Client: Which surface of the target, an HPt domain-containing protein from Gammaproteobacteria, does this nanobody cover?

Consultant: A mostly helical face, plus the stretch at the N-terminus. The structures and binding outcomes we discuss are all computed predictions, not measurements.

Client: Here are the sequences, each numbered sequentially, with no antibody numbering scheme.

Target: MNAVMKVIDKDLALQRAGGNAQLAAELFTMLLRELPQQRAGIEAALAAGDYPALQHLVHKLNGSATYCGVPALKAAADSLESALKRGETGVAVSGVATIVEEIERVLRQAA

Starting nanobody: QVQLQESGGGLVQPGGSLRLSCAASGTDFSRSALGWYRQAPGKERELVASIYSSGRTDYAESVEGRFTISRDNVKNTLYLQMNSLKPEDTAMYYCRDYFTGSWGQGTQVTVSS

Here is the predicted structure of the unmutated complex.
Amino acid sequence: MNAVMKVIDKDLALQRAGGNAQLAAELFTMLLRELPQQRAGIEAALAAGDYPALQHLVHKLNGSATYCGVPALKAAADSLESALKRGETGVAVSGVATIVEEIERVLRQAA
Amino acid sequence: QVQLQESGGGLVQPGGSLRLSCAASGTDFSRSALGWYRQAPGKERELVASIYSSGRTDYAESVEGRFTISRDNVKNTLYLQMNSLKPEDTAMYYCRDYFTGSWGQGTQVTVSS
């Protein structure tokens, strides 16, 4: 699928922030600032085979994305966290790859 | 190999209902957040609804109260119940597995009198 997809949904962010536009913007700005470091930490935990650390970092990303109008990134983090909680570490490589791709899409579309 | 197949689209009158299905193979939906997207001619593909592994849901404002996303993990199938359909709901509807990043090929929904 090569269709252009919008990965930042400001209406959803506003909805999740209870209609508070200033809060929605602040949470999104914080997410953008944190994403490069979160990506790096997740990649490092995967490379180390440190699945408890990976789960913790993916959980943090999942929480950070909740109110920010980034549904694809949120869903990717939610999915990998769910798999890791169930002990399904065999899917970590593909799950992290999807998260990294969605982080990059958010960073590109926010620029 | 992951494959997603949508079905259930068609032609319906305004006010009518349709139920879309997305069957998956090569992946286990139970771990995934899943979504429905739609694309009308000349527009970007837009989110319609998502369902997370927790069961929580998000809906686009334009469909909230009219559409219901659900899933059946035993059948490995995602659903979209669409009620009170309007001409502006006319689009190709796509299933997405957020875990794999995969898309289905789409099913057409056309709402016209």

Taking the best design so far as the parent each time, is F99W likely to strengthen binding?

Consultant: No, it probably weakens it greatly. Phe99, in the binder's CDR3, rests against the target's Ser79, Leu80, Val91 and Gly95. With tryptophan there is no reliable pose, perhaps because the double ring is too bulky.

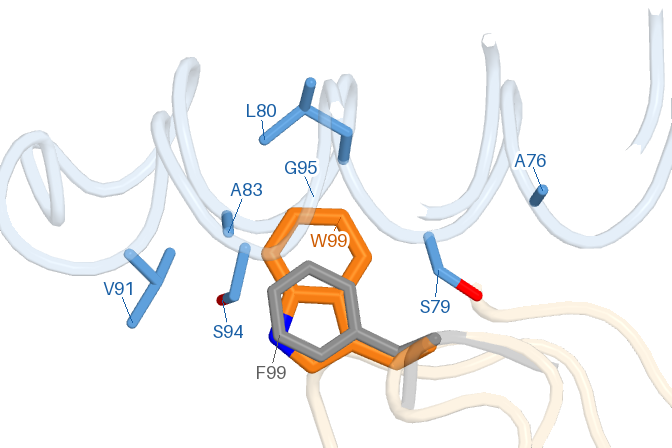
F99W overlaid on the parent's pose near target Ser79, Leu80 and Val91, with the old side chain gray, the new orange and target residues blue. Here and below, any dashes link polar atoms that lie close in one sampled model; the text follows the consensus of the predictions, so the two can differ.

Client: Which direction does affinity move with S32T and A33L together?

Consultant: Sharply downward, in the prediction. In CDR1, Ser32 grazes the target's Ser79, while Ala33 lies against Ala75 and makes a backbone hydrogen bond to Ser79. The mutant cannot be placed confidently. Crowding is plausible, but neither substitution can be blamed alone.

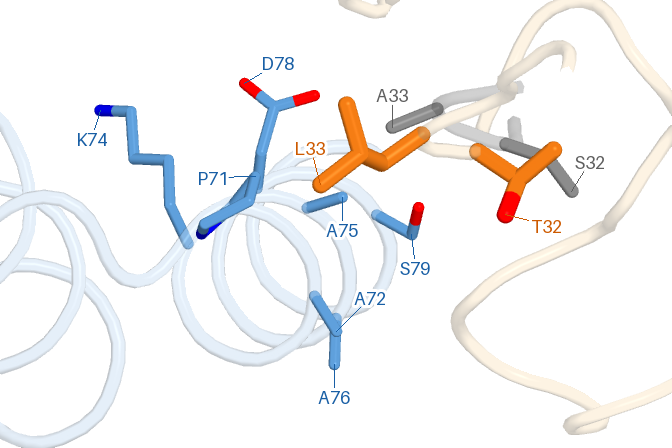
S32T and A33L overlaid on the parent's pose near target Ala75 and Ser79.

Client: Could you help me understand how D58L affects recognition of the target?

Consultant: Predicted recognition suffers badly. Asp58 in CDR2 touches the target's Leu12 and forms a salt bridge with Arg16. Leucine cannot pair with that charge, which may be why no convincing complex emerges.

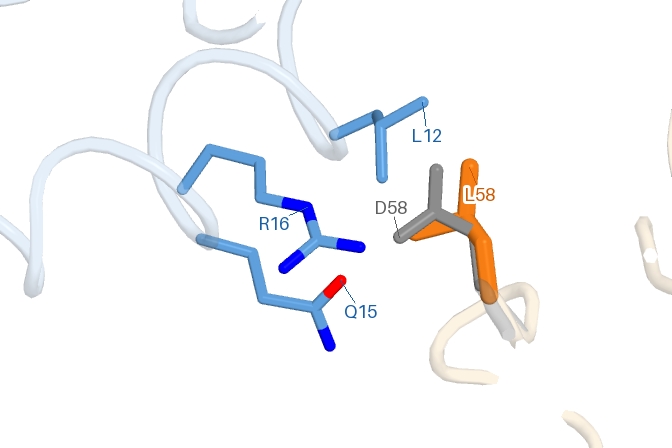
D58L overlaid on the parent's pose near target Leu12 and Arg16.

Client: Will R31T let the binder engage more strongly?

Consultant: No, it is expected to engage far less strongly. Arg31 in CDR1 forms a salt bridge with the target's Glu88, and the mutant's placement is uncertain. Threonine presumably lacks the necessary reach and charge.

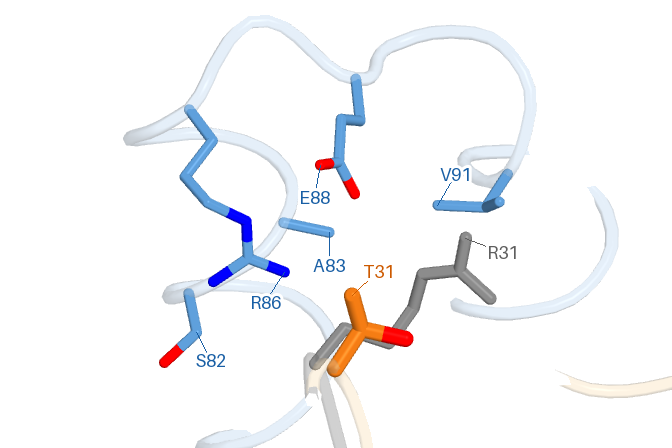
R31T near target Arg86 and Glu88.

Client: Where does Y98M belong: stronger binder, weaker binder or no change?

Consultant: A much weaker binder, as modelled. Tyr98 in CDR3 covers the target's Ala72 and Ala75, and methionine yields no dependable pose. A flat ring may fit over those small side chains better than a flexible chain does.

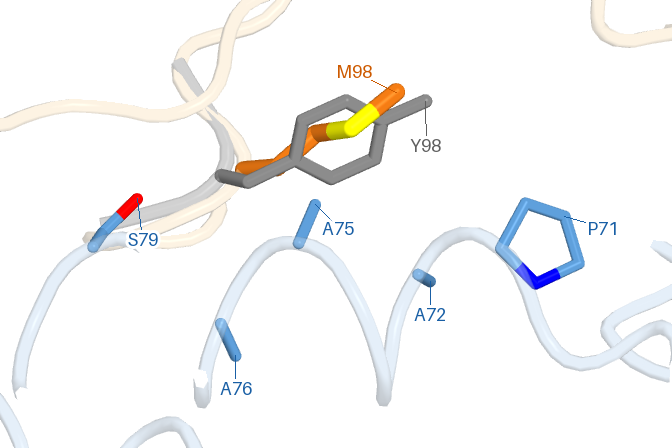
Y98M overlaid on the parent's pose near target Ala72 and Ala75.

Client: Would one anticipate the R56E mutant to bind less well than the parent?

Consultant: No, better binding is predicted. Arg56 in CDR2 sits close to the target's Arg16 and Lys74, all positively charged. Glutamate forms a salt bridge with Arg16, apparently turning repulsion into attraction. This mutant becomes the parent.

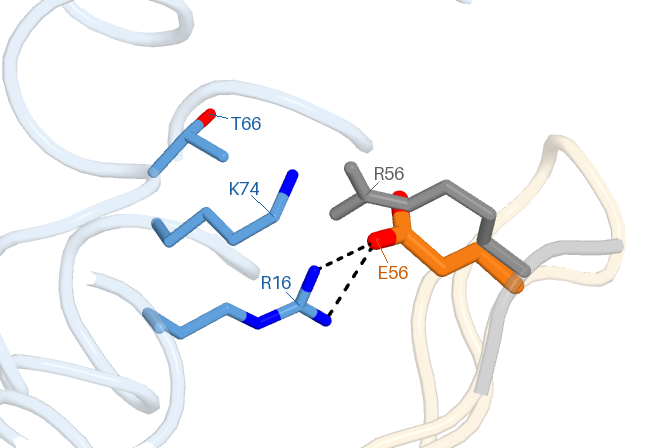
R56E near target Arg16 and Lys74.

Client: Is Y52F likely to strengthen binding?

Consultant: No, the predicted binding is far weaker. Tyr52 in CDR2 lies across the target's Lys74, Ala75 and Asp78. Removing just its hydroxyl leaves no trustworthy pose. That group may suit the charged surroundings, but it shows no hydrogen bond to the target, so the contacts don't fully explain the loss.

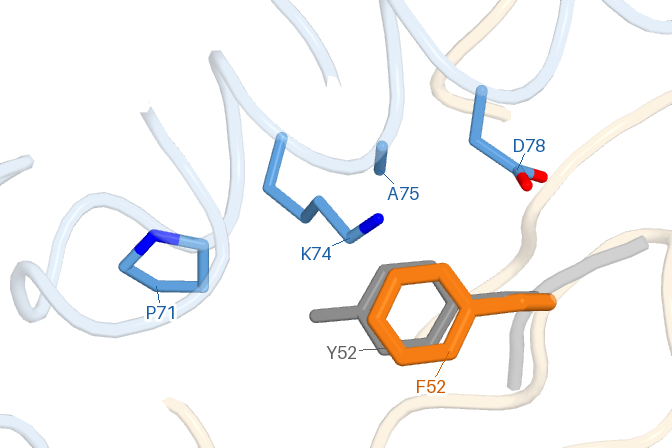
Y52F near target Lys74, Ala75 and Asp78.

Client: Which way does affinity go with S54F?

Consultant: Computed affinity falls steeply. Ser54 in CDR2 only brushes the target's Asp78, and the mutant finds no clear docking position. A large hydrophobic ring may fit poorly at this polar edge.

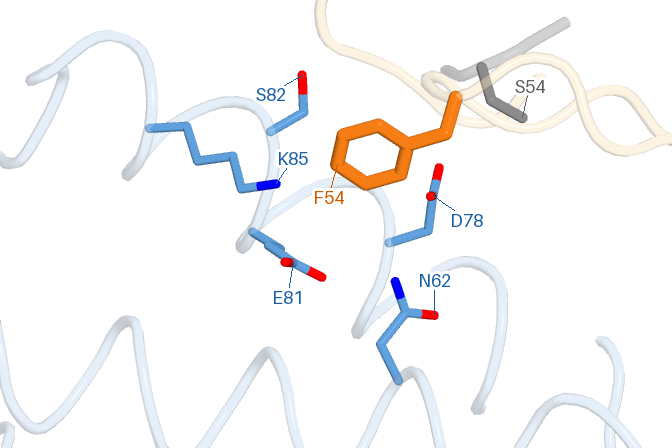
S54F near target Asp78, Glu81 and Ser82.

Client: I wonder what Y52K does to recognition.

Consultant: Modelled recognition suffers severely. Lysine might pair with the target's Asp78, but it also brings positive charge near Lys74 and gives up the ring lying over Ala75. No credible pose results. Together with Y52F, this suggests that both ring and hydroxyl matter.

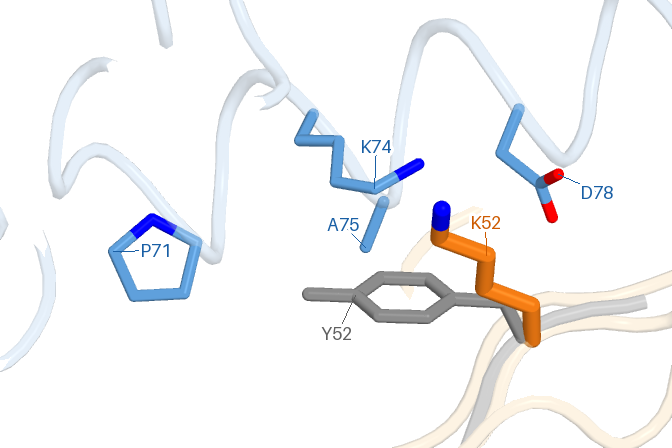
Y52K overlaid on the parent's pose near target Lys74, Ala75 and Asp78.

Client: Will R31K let the binder engage more strongly?

Consultant: No, less strongly, according to the prediction. Lysine keeps the salt bridge to the target's Glu88 but also presses against Arg86, a like charge. Retaining length and charge may explain why the loss is milder than with threonine.

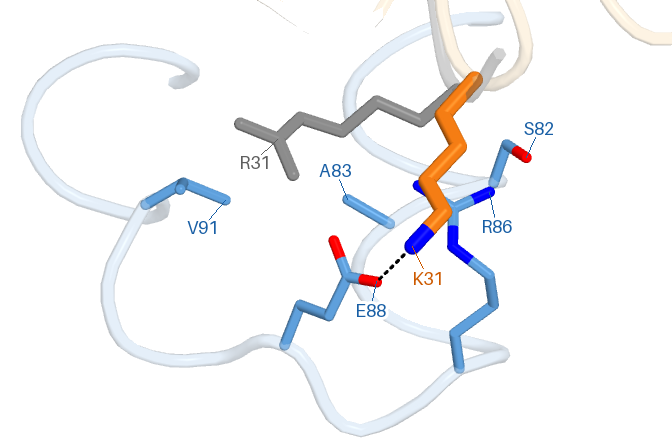
R31K near target Arg86 and Glu88.

Client: Sort Y98A for me: stronger, weaker or no change?

Consultant: A far weaker predicted binder. Alanine removes the ring covering the target's Ala72 and Ala75, and the pose becomes unreliable. As with methionine, the inference is that this patch favors an aromatic side chain.

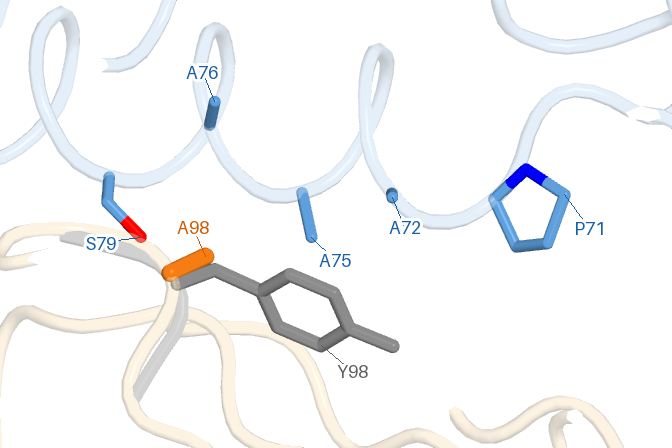
Y98A overlaid on the parent's pose near target Ala72 and Ala75.

Client: Would one anticipate weaker binding from Y98F with T100S?

Consultant: No, the expectation is better binding. Phe98 covers the target's Ala72 and Ala75 as tyrosine does, and its neighbor Ser100, like threonine, only skims Thr98. Elsewhere, the binder's Ala33, Leu47 and Glu61 gain contacts with Asp78, Ala72 and Asp11 respectively, while Phe99 loses a backbone hydrogen bond to the target's Thr98. The binder seems to settle a little differently, though neither substitution can be credited alone. Both join R56E in the parent.

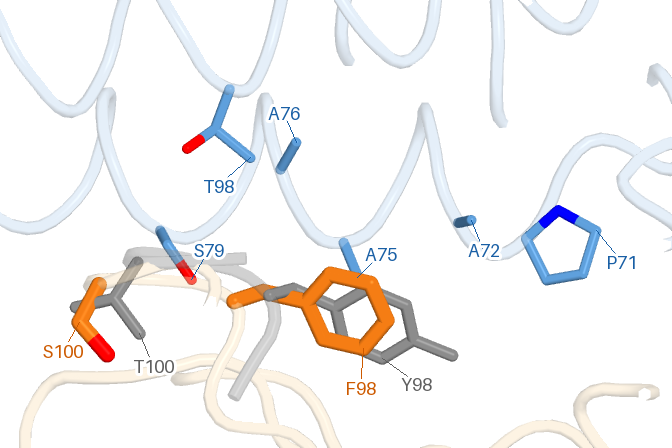
Y98F and T100S near target Ala72, Ala75 and Thr98.

Client: Is S32D likely to strengthen binding?

Consultant: No, it probably weakens it a great deal. Aspartate, like serine, hardly meets the target's Ser79, but the binder's Ala33 loses its contact with Asp78. The added charge may disturb CDR1, although so small a contact change explains little of the drop.

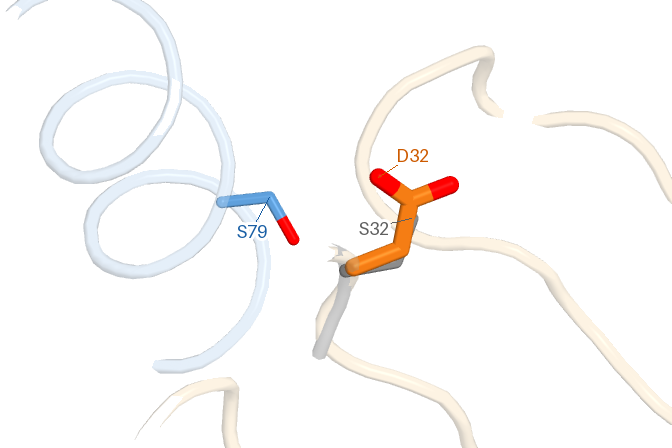
S32D near target Ser79.

Client: Which direction does affinity move with G101I?

Consultant: Far downward, as computed. Gly101 in CDR3 just reaches the target's Thr98, and isoleucine leaves the binding position unresolved. The loop may need glycine's flexibility, or there may be no room for a branched side chain.

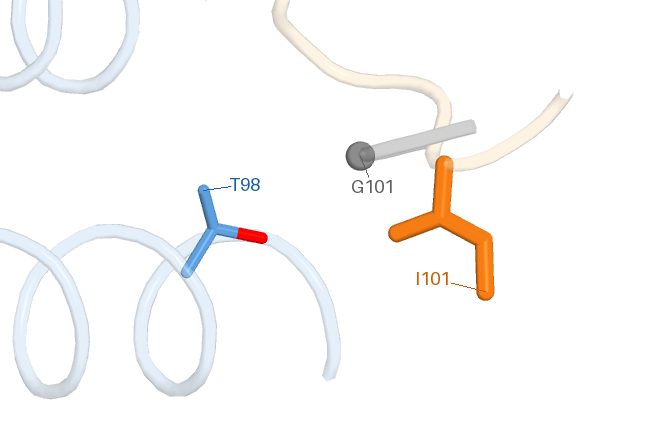
G101I near target Thr98.

Client: Help me understand the effect of S32E on recognition.

Consultant: Predicted recognition suffers, though less than with aspartate. Contact with the target's Ser79 stays marginal, while the binder's Leu47 and Glu61 lose their contacts with Ala72 and Asp11. Neither acid gains a partner, so both may act indirectly by shifting the binder.

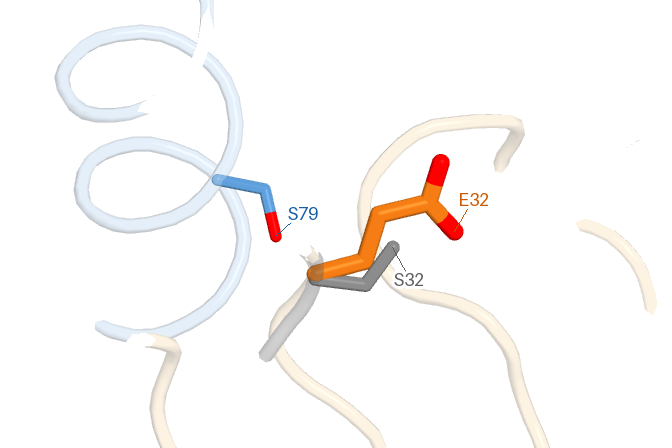
S32E near target Ser79.

Client: Will F99L let the binder engage more strongly?

Consultant: Yes, it is predicted to engage far more strongly. In the current parent, Phe99 rests on the target's Ala83 and Val91. Leucine keeps both, adds Ser79 and Leu80, and makes a backbone hydrogen bond to Ser94. Given the tryptophan result, a smaller hydrophobic side chain seems to fit between these helices better. This substitution is kept.

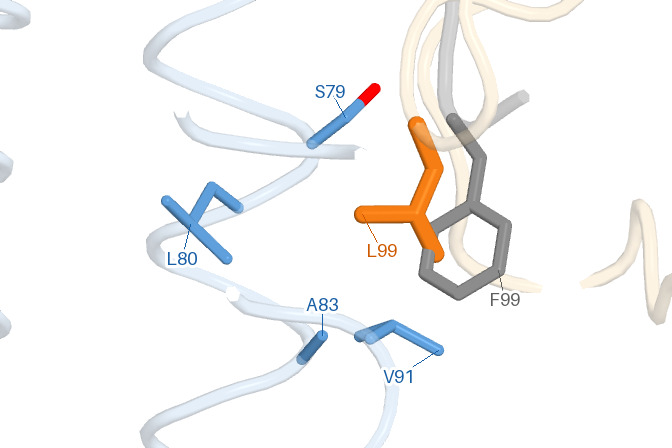
F99L near target Ser79, Leu80, Ala83 and Val91.

Client: So which design comes out best overall?

Consultant: The one carrying R56E, Y98F, F99L and T100S. It has a confidently modelled interface and is predicted to bind far better than the starting nanobody.

Final nanobody: QVQLQESGGGLVQPGGSLRLSCAASGTDFSRSALGWYRQAPGKERELVASIYSSGETDYAESVEGRFTISRDNVKNTLYLQMNSLKPEDTAMYYCRDFLSGSWGQGTQVTVSS

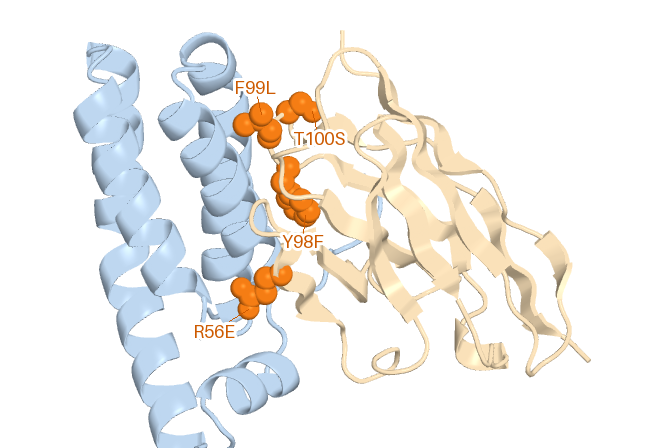
The final complex, with the target pale blue, the binder pale orange and the side chains that differ from the start as orange spheres.

Client: What does this target want from a binder?

Consultant: The predictions favor hydrophobic packing at the center, sized to fit. That means an aromatic ring at binder position 98 over the target's Ala72, Ala75 and Ala76, and leucine at 99 against Leu80, Ala83 and Val91. Beside them, the binder's Tyr52 lies across Lys74, Ala75 and Asp78, and its Ser53 hydrogen-bonds to Asp78.

Around that center, they favor acids at binder positions 56 and 58, both pairing with the target's Arg16. Arginine is the best residue tried at 31, although in the final model it lies against Arg86 and no longer bridges to Glu88, so the reason is uncertain. The binder's Arg96 pairs with Glu101 and Glu102, and framework residues including Tyr37, Arg45 and Trp103 hold the target's N-terminal stretch, but no mutant tests these contacts.

In the binder, the predictions argue against tryptophan at 99, losing the ring at 98, replacing Tyr52, acids at 32, enlarging 32 and 33 together, and bulky side chains at 54 or 101. Even where the binder scarcely touches the target, they favor keeping Ser32, Ser54 and Gly101.